Target, a transposase from Gammaproteobacteria: MSALNDYYAALERLKANKPIVLPKGSAINNDTVALEAGRKRGSIKKSRHAALIEAIEQAAQAAGQNVLSPAQQIEQAKTKTKAVKSDYEQLKEDYEILLEKCNSLLLENFELRQSTRTI

Starting binder: SDGARRRQKRELRRYRATTIFEMEVLHRILARAYLLDPATVAAFREQLKINARTIEEIDAELAQ

This is the structural model for those sequences.
Amino acid sequence: MSALNDYYAALERLKANKPIVLPKGSAINNDTVALEAGRKRGSIKKSRHAALIEAIEQAAQAAGQNVLSPAQQIEQAKTKTKAVKSDYEQLKEDYEILLEKCNSLLLENFELRQSTRTI
Amino acid sequence: SDGARRRQKRELRRYRATTIFEMEVLHRILARAYLLDPATVAAFREQLKINARTIEEIDAELAQ
Repeated sequence: MSALNDYYAALERLKANKPIVLPKGSAINNDTVALEAGRKRGSIKKSRHAALIEAIEQAAQAAGQNVLSPAQQIEQAKTKTKAVKSDYEQLKEDYEILLEKCNSLLLENFELRQSTRTI
Repeated sequence: SDGARRRQKRELRRYRATTIFEMEVLHRILARAYLLDPATVAAFREQLKINARTIEEIDAELAQ
């Protein structure tokens, strides 16, 4: 109980970049959380601390410190591709709107020139 | 004459609205400038400046 509380408190300090044991800017992983909590490297074990390890992993990902897995890299690429495709479709639509307005202005200019000459 | 002046102002207001609409479309296009070559981006930014000046000229004429 108190060891687990120490780990979670250490994690929160690292997330806020206000560590008391480690220097500011320290990475967020199982070893840094253990050291910040005053424990040894490797003291956080998957068999005992699965929820804590998951919280540490999420915090590291939020801080931009985790290397993406191959599956995560593929999903990120798919999301990016979908976003660019959506941007292309919107750009195409807006370009067609401009073309239509340009054609309308050319026709209106032609009609105004004819009106001026008949006056 | 008063009729000719009213027609002119009506046409200027329509032209003003078209000019503003074009600027809105240009801003949306330029929000996606990363998909465009630099020369095209520069041309659209210049067109925005032209449209802004056109609006100023229309507003001056409408104020008379």

All structures here were modeled, and every effect on binding is a prediction untested by experiment.

## Step 1: position 21

F to Y at position 21 vs. the starting design: a large advantage to the variant in predicted binding. The starting binder could not be placed reliably on the target, whereas the variant settled with Y21, in its first helix, against target K101. The added hydroxyl may suit the polar surroundings of a lysine, though this contact hardly explains so large a gain. The variant became the baseline.

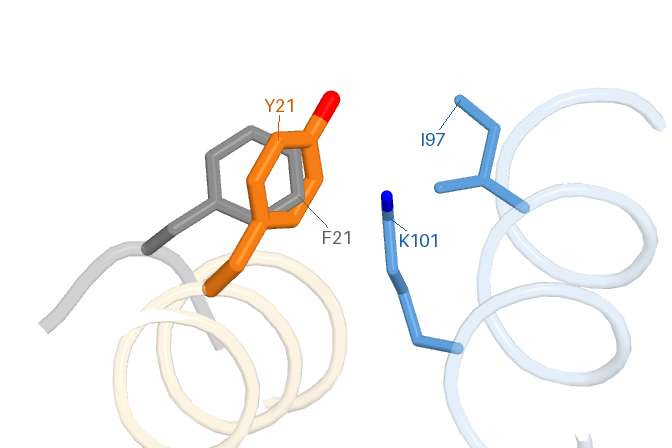
F to Y at position 21, with the old side chain gray, the new one orange, and target I97 and K101 blue. Here and below, any dashes link polar atoms that lie close in one sampled model; the discussion ignores those that don't recur across predictions.

## Step 2: position 8

With Q to R at position 8, the binder was predicted to bind more avidly than the baseline. In the first helix, Q8 had simply rested against target R117. R8 kept that contact, touched target T116, and hydrogen-bonded to target S115 and the backbone of L112. Arginine's length and hydrogen-bond donors probably brought these partners within reach, and the substitution was kept.

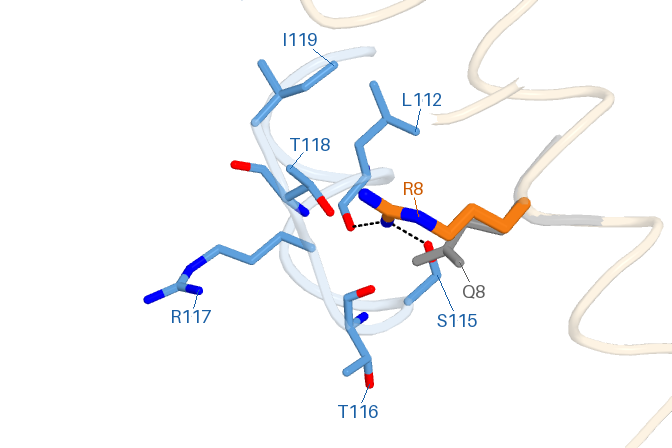
Q to R at position 8, with target L112, S115, T116 and R117.

## Step 3: position 34

Carrying Y to P at position 34, the binder was severely impaired in modeled binding relative to the baseline. Y34, late in the first helix, had lain against target D87 and hydrogen-bonded to it; the variant had no dependable placement. Proline cannot donate that bond and may also have distorted the helix. Y34 stayed.

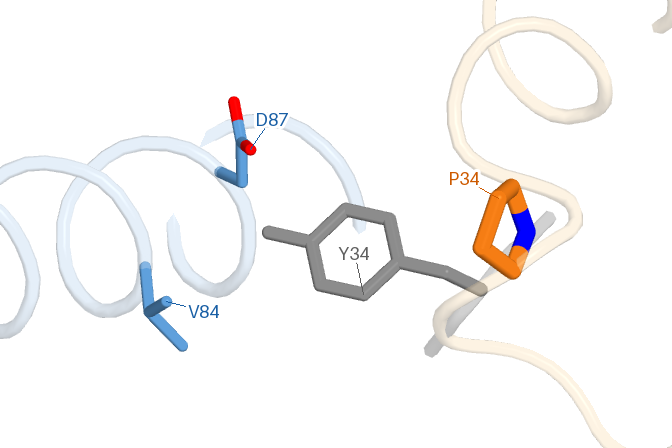
Y to P at position 34, overlaid on the earlier pose, with target V84 and D87.

## Step 4: position 58

The computed effect of I to Y at position 58 on binding was highly detrimental. I58, in the second helix, had met target I119, and with tyrosine the binding arrangement became uncertain. A larger, partly polar ring may fit poorly where aliphatic side chains had met. The baseline stood.

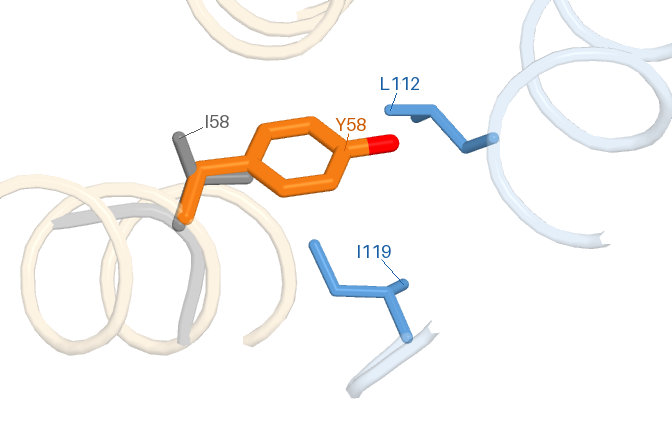
I to Y at position 58, overlaid on the earlier pose, with target L112 and I119.

## Step 5: position 32

R to A at position 32 vs. the baseline: a large predicted advantage to the baseline, which was retained. From the first helix, R32 had leaned on target D87 and Q90 and formed a salt bridge with D87. Alanine offers neither the reach nor the charge, plausibly why the variant found no convincing fit.

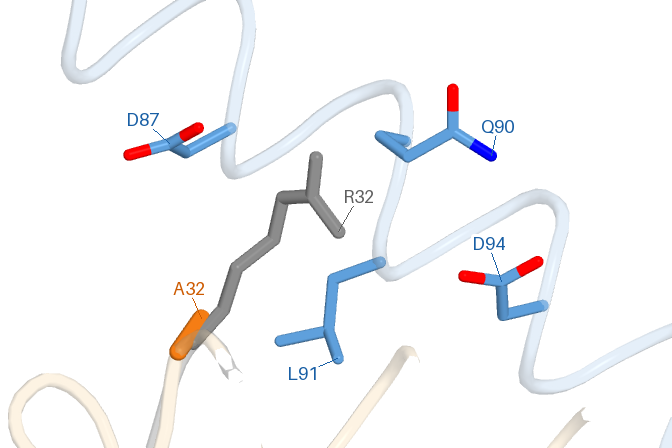
R to A at position 32, overlaid on the earlier pose, with target D87, Q90, L91 and D94.

## Step 6: position 32

With R to Y at position 32, the binder was expected to bind far less avidly. The baseline's contacts with target D87 and Q90 gave way to a poorly defined complex. Tyrosine has bulk but no positive charge, suggesting that size could not replace the salt bridge to D87. R32 remained.

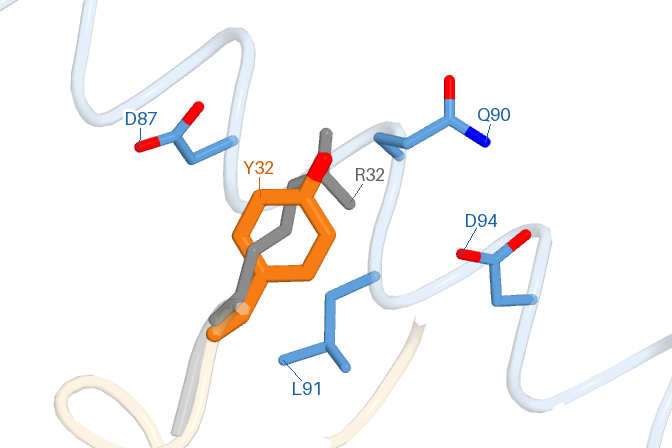
R to Y at position 32, with target D87, Q90, L91 and D94.

## Step 7: position 15

Carrying Y to R at position 15, the binder fell far below the baseline in predicted binding. Y15, midway along the first helix, had nestled among target L105, E108, N109, L112 and I119, with a hydrogen bond to N109 and a backbone-mediated one to E108. R15 held no lasting contact. Binder R8 also lost its hydrogen bonds, and binder L12 left target L112. This partly hydrophobic patch seemed to need the tyrosine, which was retained.

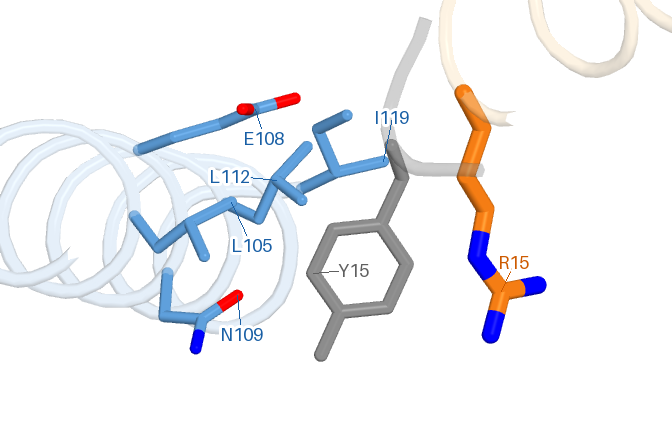
Y to R at position 15, with target L105, E108, N109, L112 and I119.

## Step 8: position 11

The modeled effect of E to Y at position 11 on binding was strongly unfavorable. E11, in the first helix, had touched target L112 and hydrogen-bonded to target S115, while the variant could not be positioned with confidence. The bulky ring may have crowded this end of the interface. The substitution was dropped.

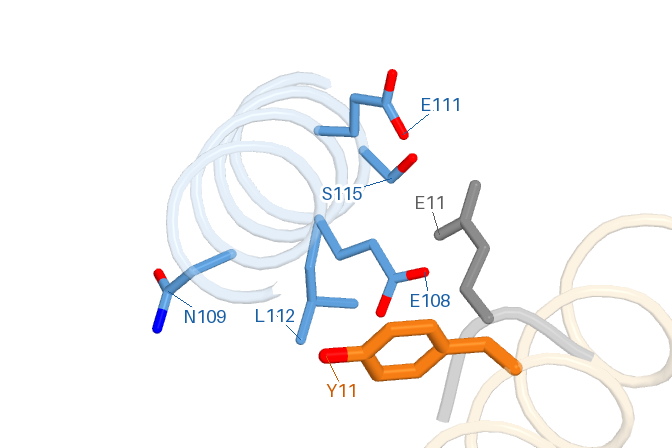
E to Y at position 11, with target E108, E111, L112 and S115.

## Step 9: position 44

F to V at position 44 vs. the baseline: the baseline held by a wide margin in computed binding. F44 had reached from the second helix to target Y95 and L98. V44 made no persistent contact, and binder I29 lost its hold on the same residues. Valine was probably too short to span the gap.

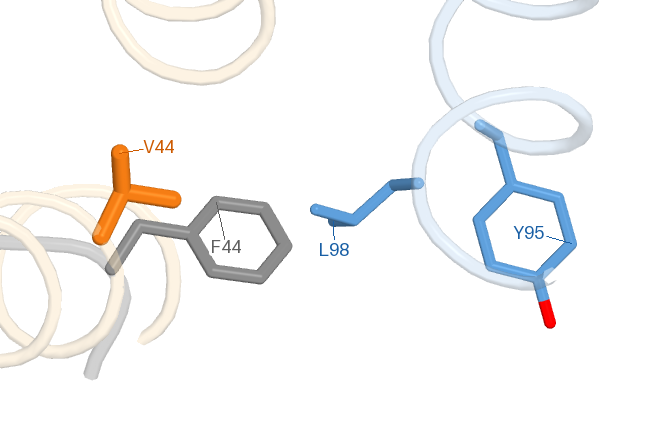
F to V at position 44, with target Y95 and L98.

## Step 10: position 22

With E to D at position 22, the binder was predicted to hold the target much less tightly. E22, in the first helix, had lain along target L98 and L105; with aspartate, no reliable complex emerged. Since the charge was unchanged, shorter reach or aspartate's weaker preference for helices was the likelier cause. E22 stayed.

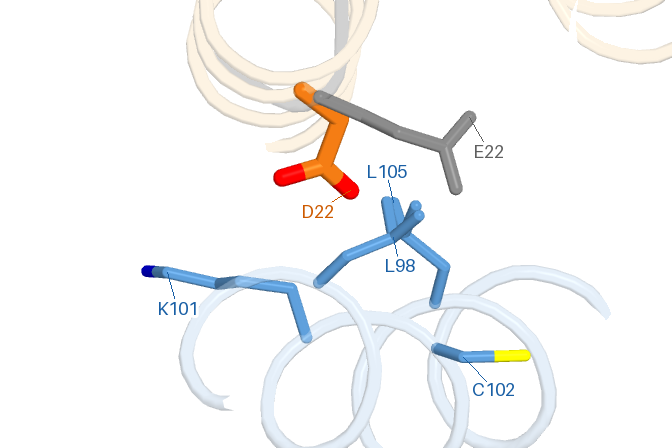
E to D at position 22, with target L98, K101, C102 and L105.

## Step 11: position 44

Carrying F to H at position 44, the binder was improved in predicted binding and became the new baseline. F44 had touched target Y95 and L98, whereas H44 touched only Y95 but also hydrogen-bonded to it. Elsewhere, binder R32 gained contact with target L91, while binder L35 and L36 parted from target Y88 and L91, respectively. A ring able to bond with the tyrosine apparently outweighed the lost packing.

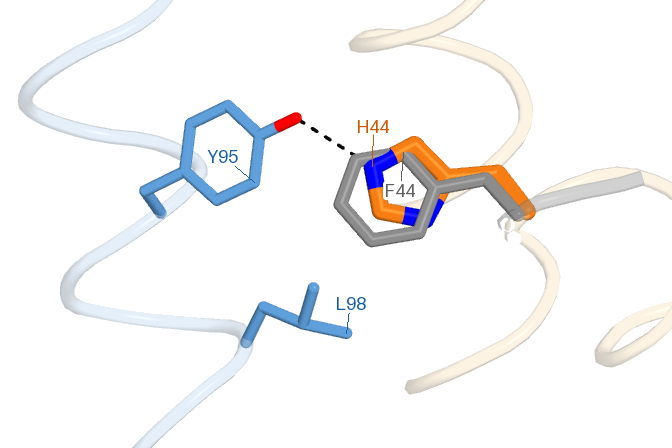
F to H at position 44, with target Y95 and L98.

## Step 12: position 26

The expected effect of L to K at position 26 on binding was severely detrimental. L26, in the first helix, had sat against target L98, and the lysine variant lacked a trustworthy placement. Burying a charge against that leucine was probably costly. L26 was kept.

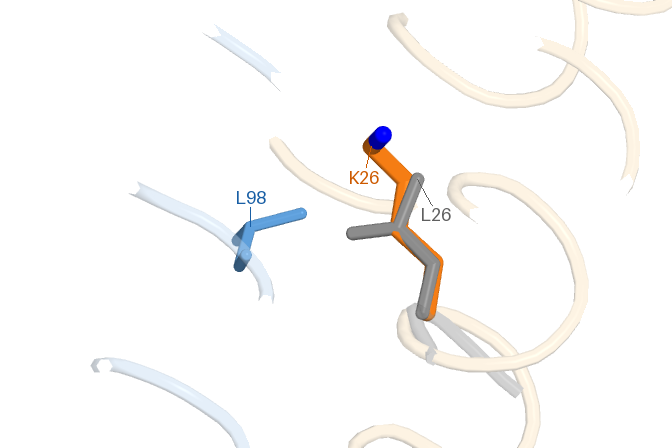
L to K at position 26, overlaid on the earlier pose, with target L98.

## Step 13: position 22

E to M at position 22 vs. the baseline: roughly a tie in modeled binding. M22 preserved glutamate's contact with target L98 and exchanged target L105 for K101 and C102. Together with the aspartate result, this suggested that a long, helix-friendly side chain mattered more than charge. The baseline kept E22.

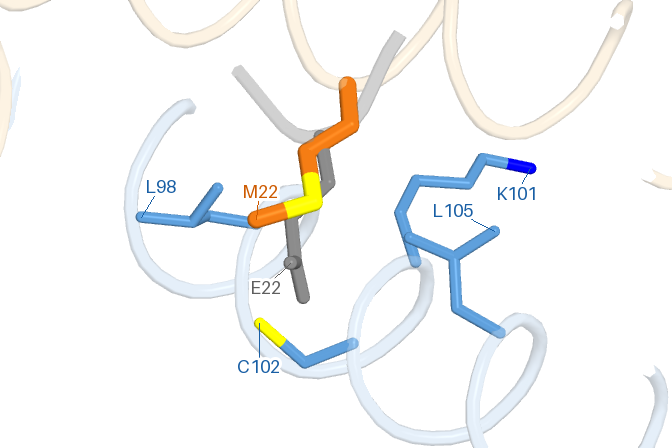
E to M at position 22, with target L98, K101, C102 and L105.

## Step 14: position 15

With Y to M at position 15, the binder was computed to bind far less avidly. Y15 had engaged target L105, E108, N109 and L112, but M15 found no consistent partner. As with arginine, binder R8 lost its hydrogen bonds to target L112 and S115, and binder L12 slipped off L112. Hydrophobicity alone seemed a poor replacement for the ring and hydroxyl, and Y15 remained.

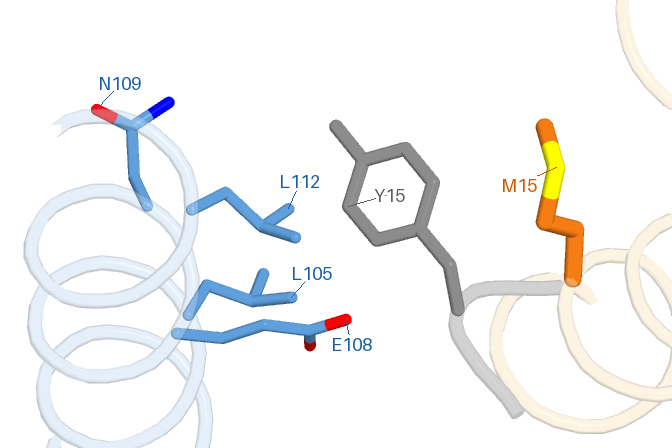
Y to M at position 15, with target L105, E108, N109 and L112.

## Step 15: position 55

Carrying I to L at position 55, the binder was impaired in predicted binding relative to the baseline. Neither side chain at this second-helix position kept in touch with the target, yet binder R8 lost its hydrogen bond to target S115. Direct contacts did not explain the result; altered packing within the binder is one possibility. I55 stayed.

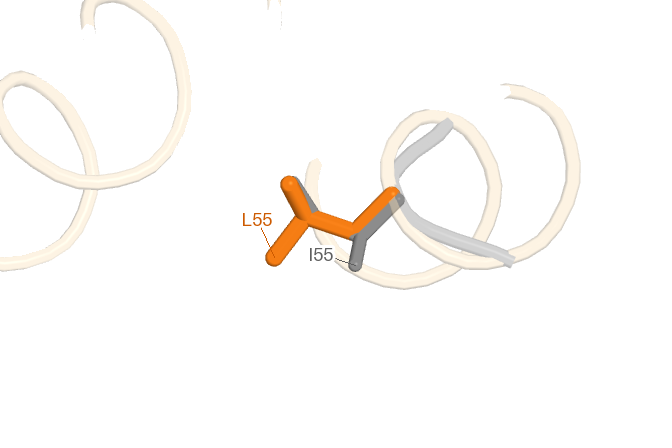
I to L at position 55, with the old binder overlaid on the new pose.

## Step 16: position 28

The predicted effect of R to K at position 28 on binding was very damaging. R28, in the first helix, had rested on target D94 in a salt bridge, whereas K28 sustained no contact. Binder Y15 and T18 also lost their packing against target E108, and Y15 its hydrogen bond to target N109. Arginine's reach and broad charged tip appeared to matter beyond charge alone, and R28 was retained.

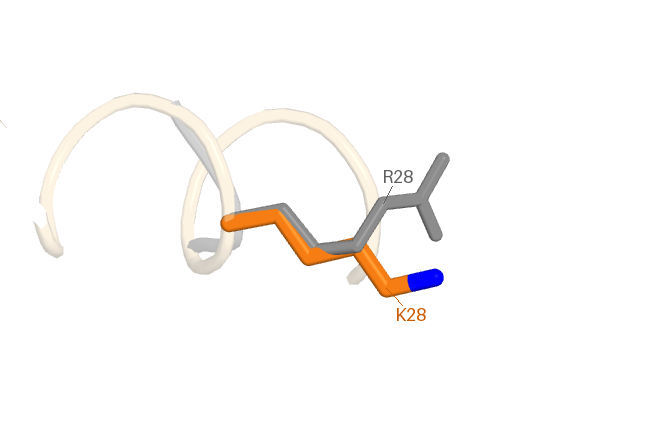
R to K at position 28, with the old binder overlaid on the new pose.

## Step 17: position 32

R to H at position 32 vs. the baseline: a large advantage to the baseline in expected binding. R32 had spanned target D87, Q90 and L91, while the variant's position was unresolved. Shorter and mostly uncharged, histidine presumably failed, like alanine and tyrosine, to replace the salt bridge to D87. It was not adopted.

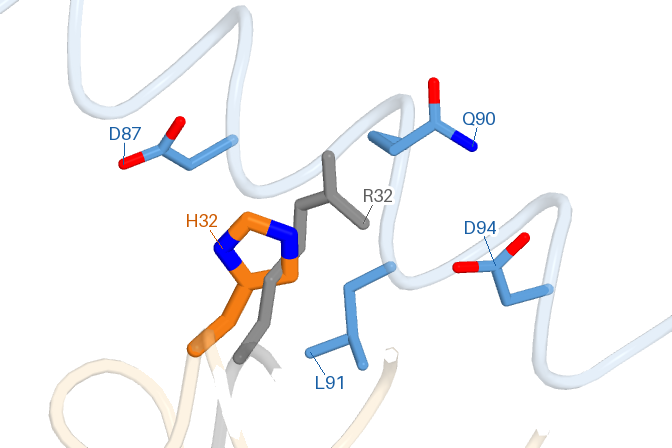
R to H at position 32, with target D87, Q90, L91 and D94.

## Step 18: position 58

With I to Y at position 58, now on the baseline containing H44, the binder was again predicted to bind far less avidly. Y58 lost isoleucine's contact with target I119 and found no stable replacement. The binder shifted, its R8 losing the hydrogen bonds to target L112 and S115 and its L12 leaving L112. The ring again seemed too bulky, and I58 stayed.

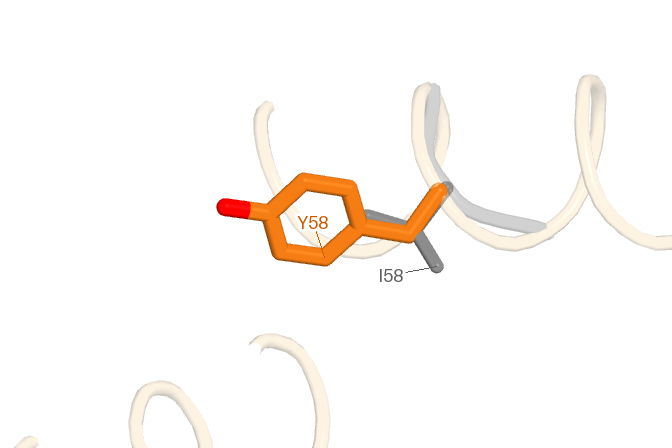
I to Y at position 58, with the old binder overlaid on the new pose.

## What the predictions favored

The best design came from step 11 and far surpassed the start in predicted binding, with a confidently modeled interface. It combined F to Y at position 21, Q to R at position 8 and F to H at position 44.

Final binder: SDGARRRRKRELRRYRATTIYEMEVLHRILARAYLLDPATVAAHREQLKINARTIEEIDAELAQ

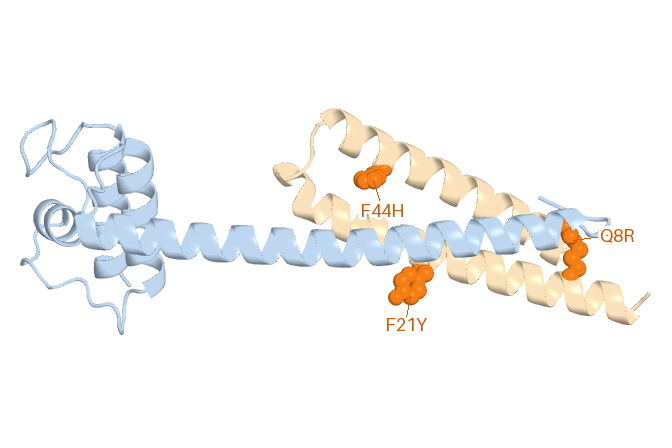
The final complex, with the target pale blue, the binder pale orange, and side chains that differ from the start as orange spheres.

The predictions favored a binder whose first helix ran along the target's helix, pairing hydrophobic contacts with polar anchors. At one end, binder R8 hydrogen-bonded to target S115 and the nearby backbone, and binder Y15 supplied a ring and hydrogen bonds around target L105 to L112. At the other, binder R28 and R32 formed salt bridges with target D94 and D87, respectively, and binder Y34 hydrogen-bonded to D87. Between them, binder V25, L26 and I29 covered target L98, with tyrosine preferred at position 21 and a long side chain, glutamate or methionine, at 22. In the second helix, the models favored histidine at 44 facing target Y95, and isoleucine at both 55 and 58.

The predictions argued against shortening the side chain at 22, valine at 44, tyrosine at 11 or 58, lysine at 26 and proline at 34. They also disfavored every replacement tried for binder Y15, R28 and R32, even one that preserved the charge.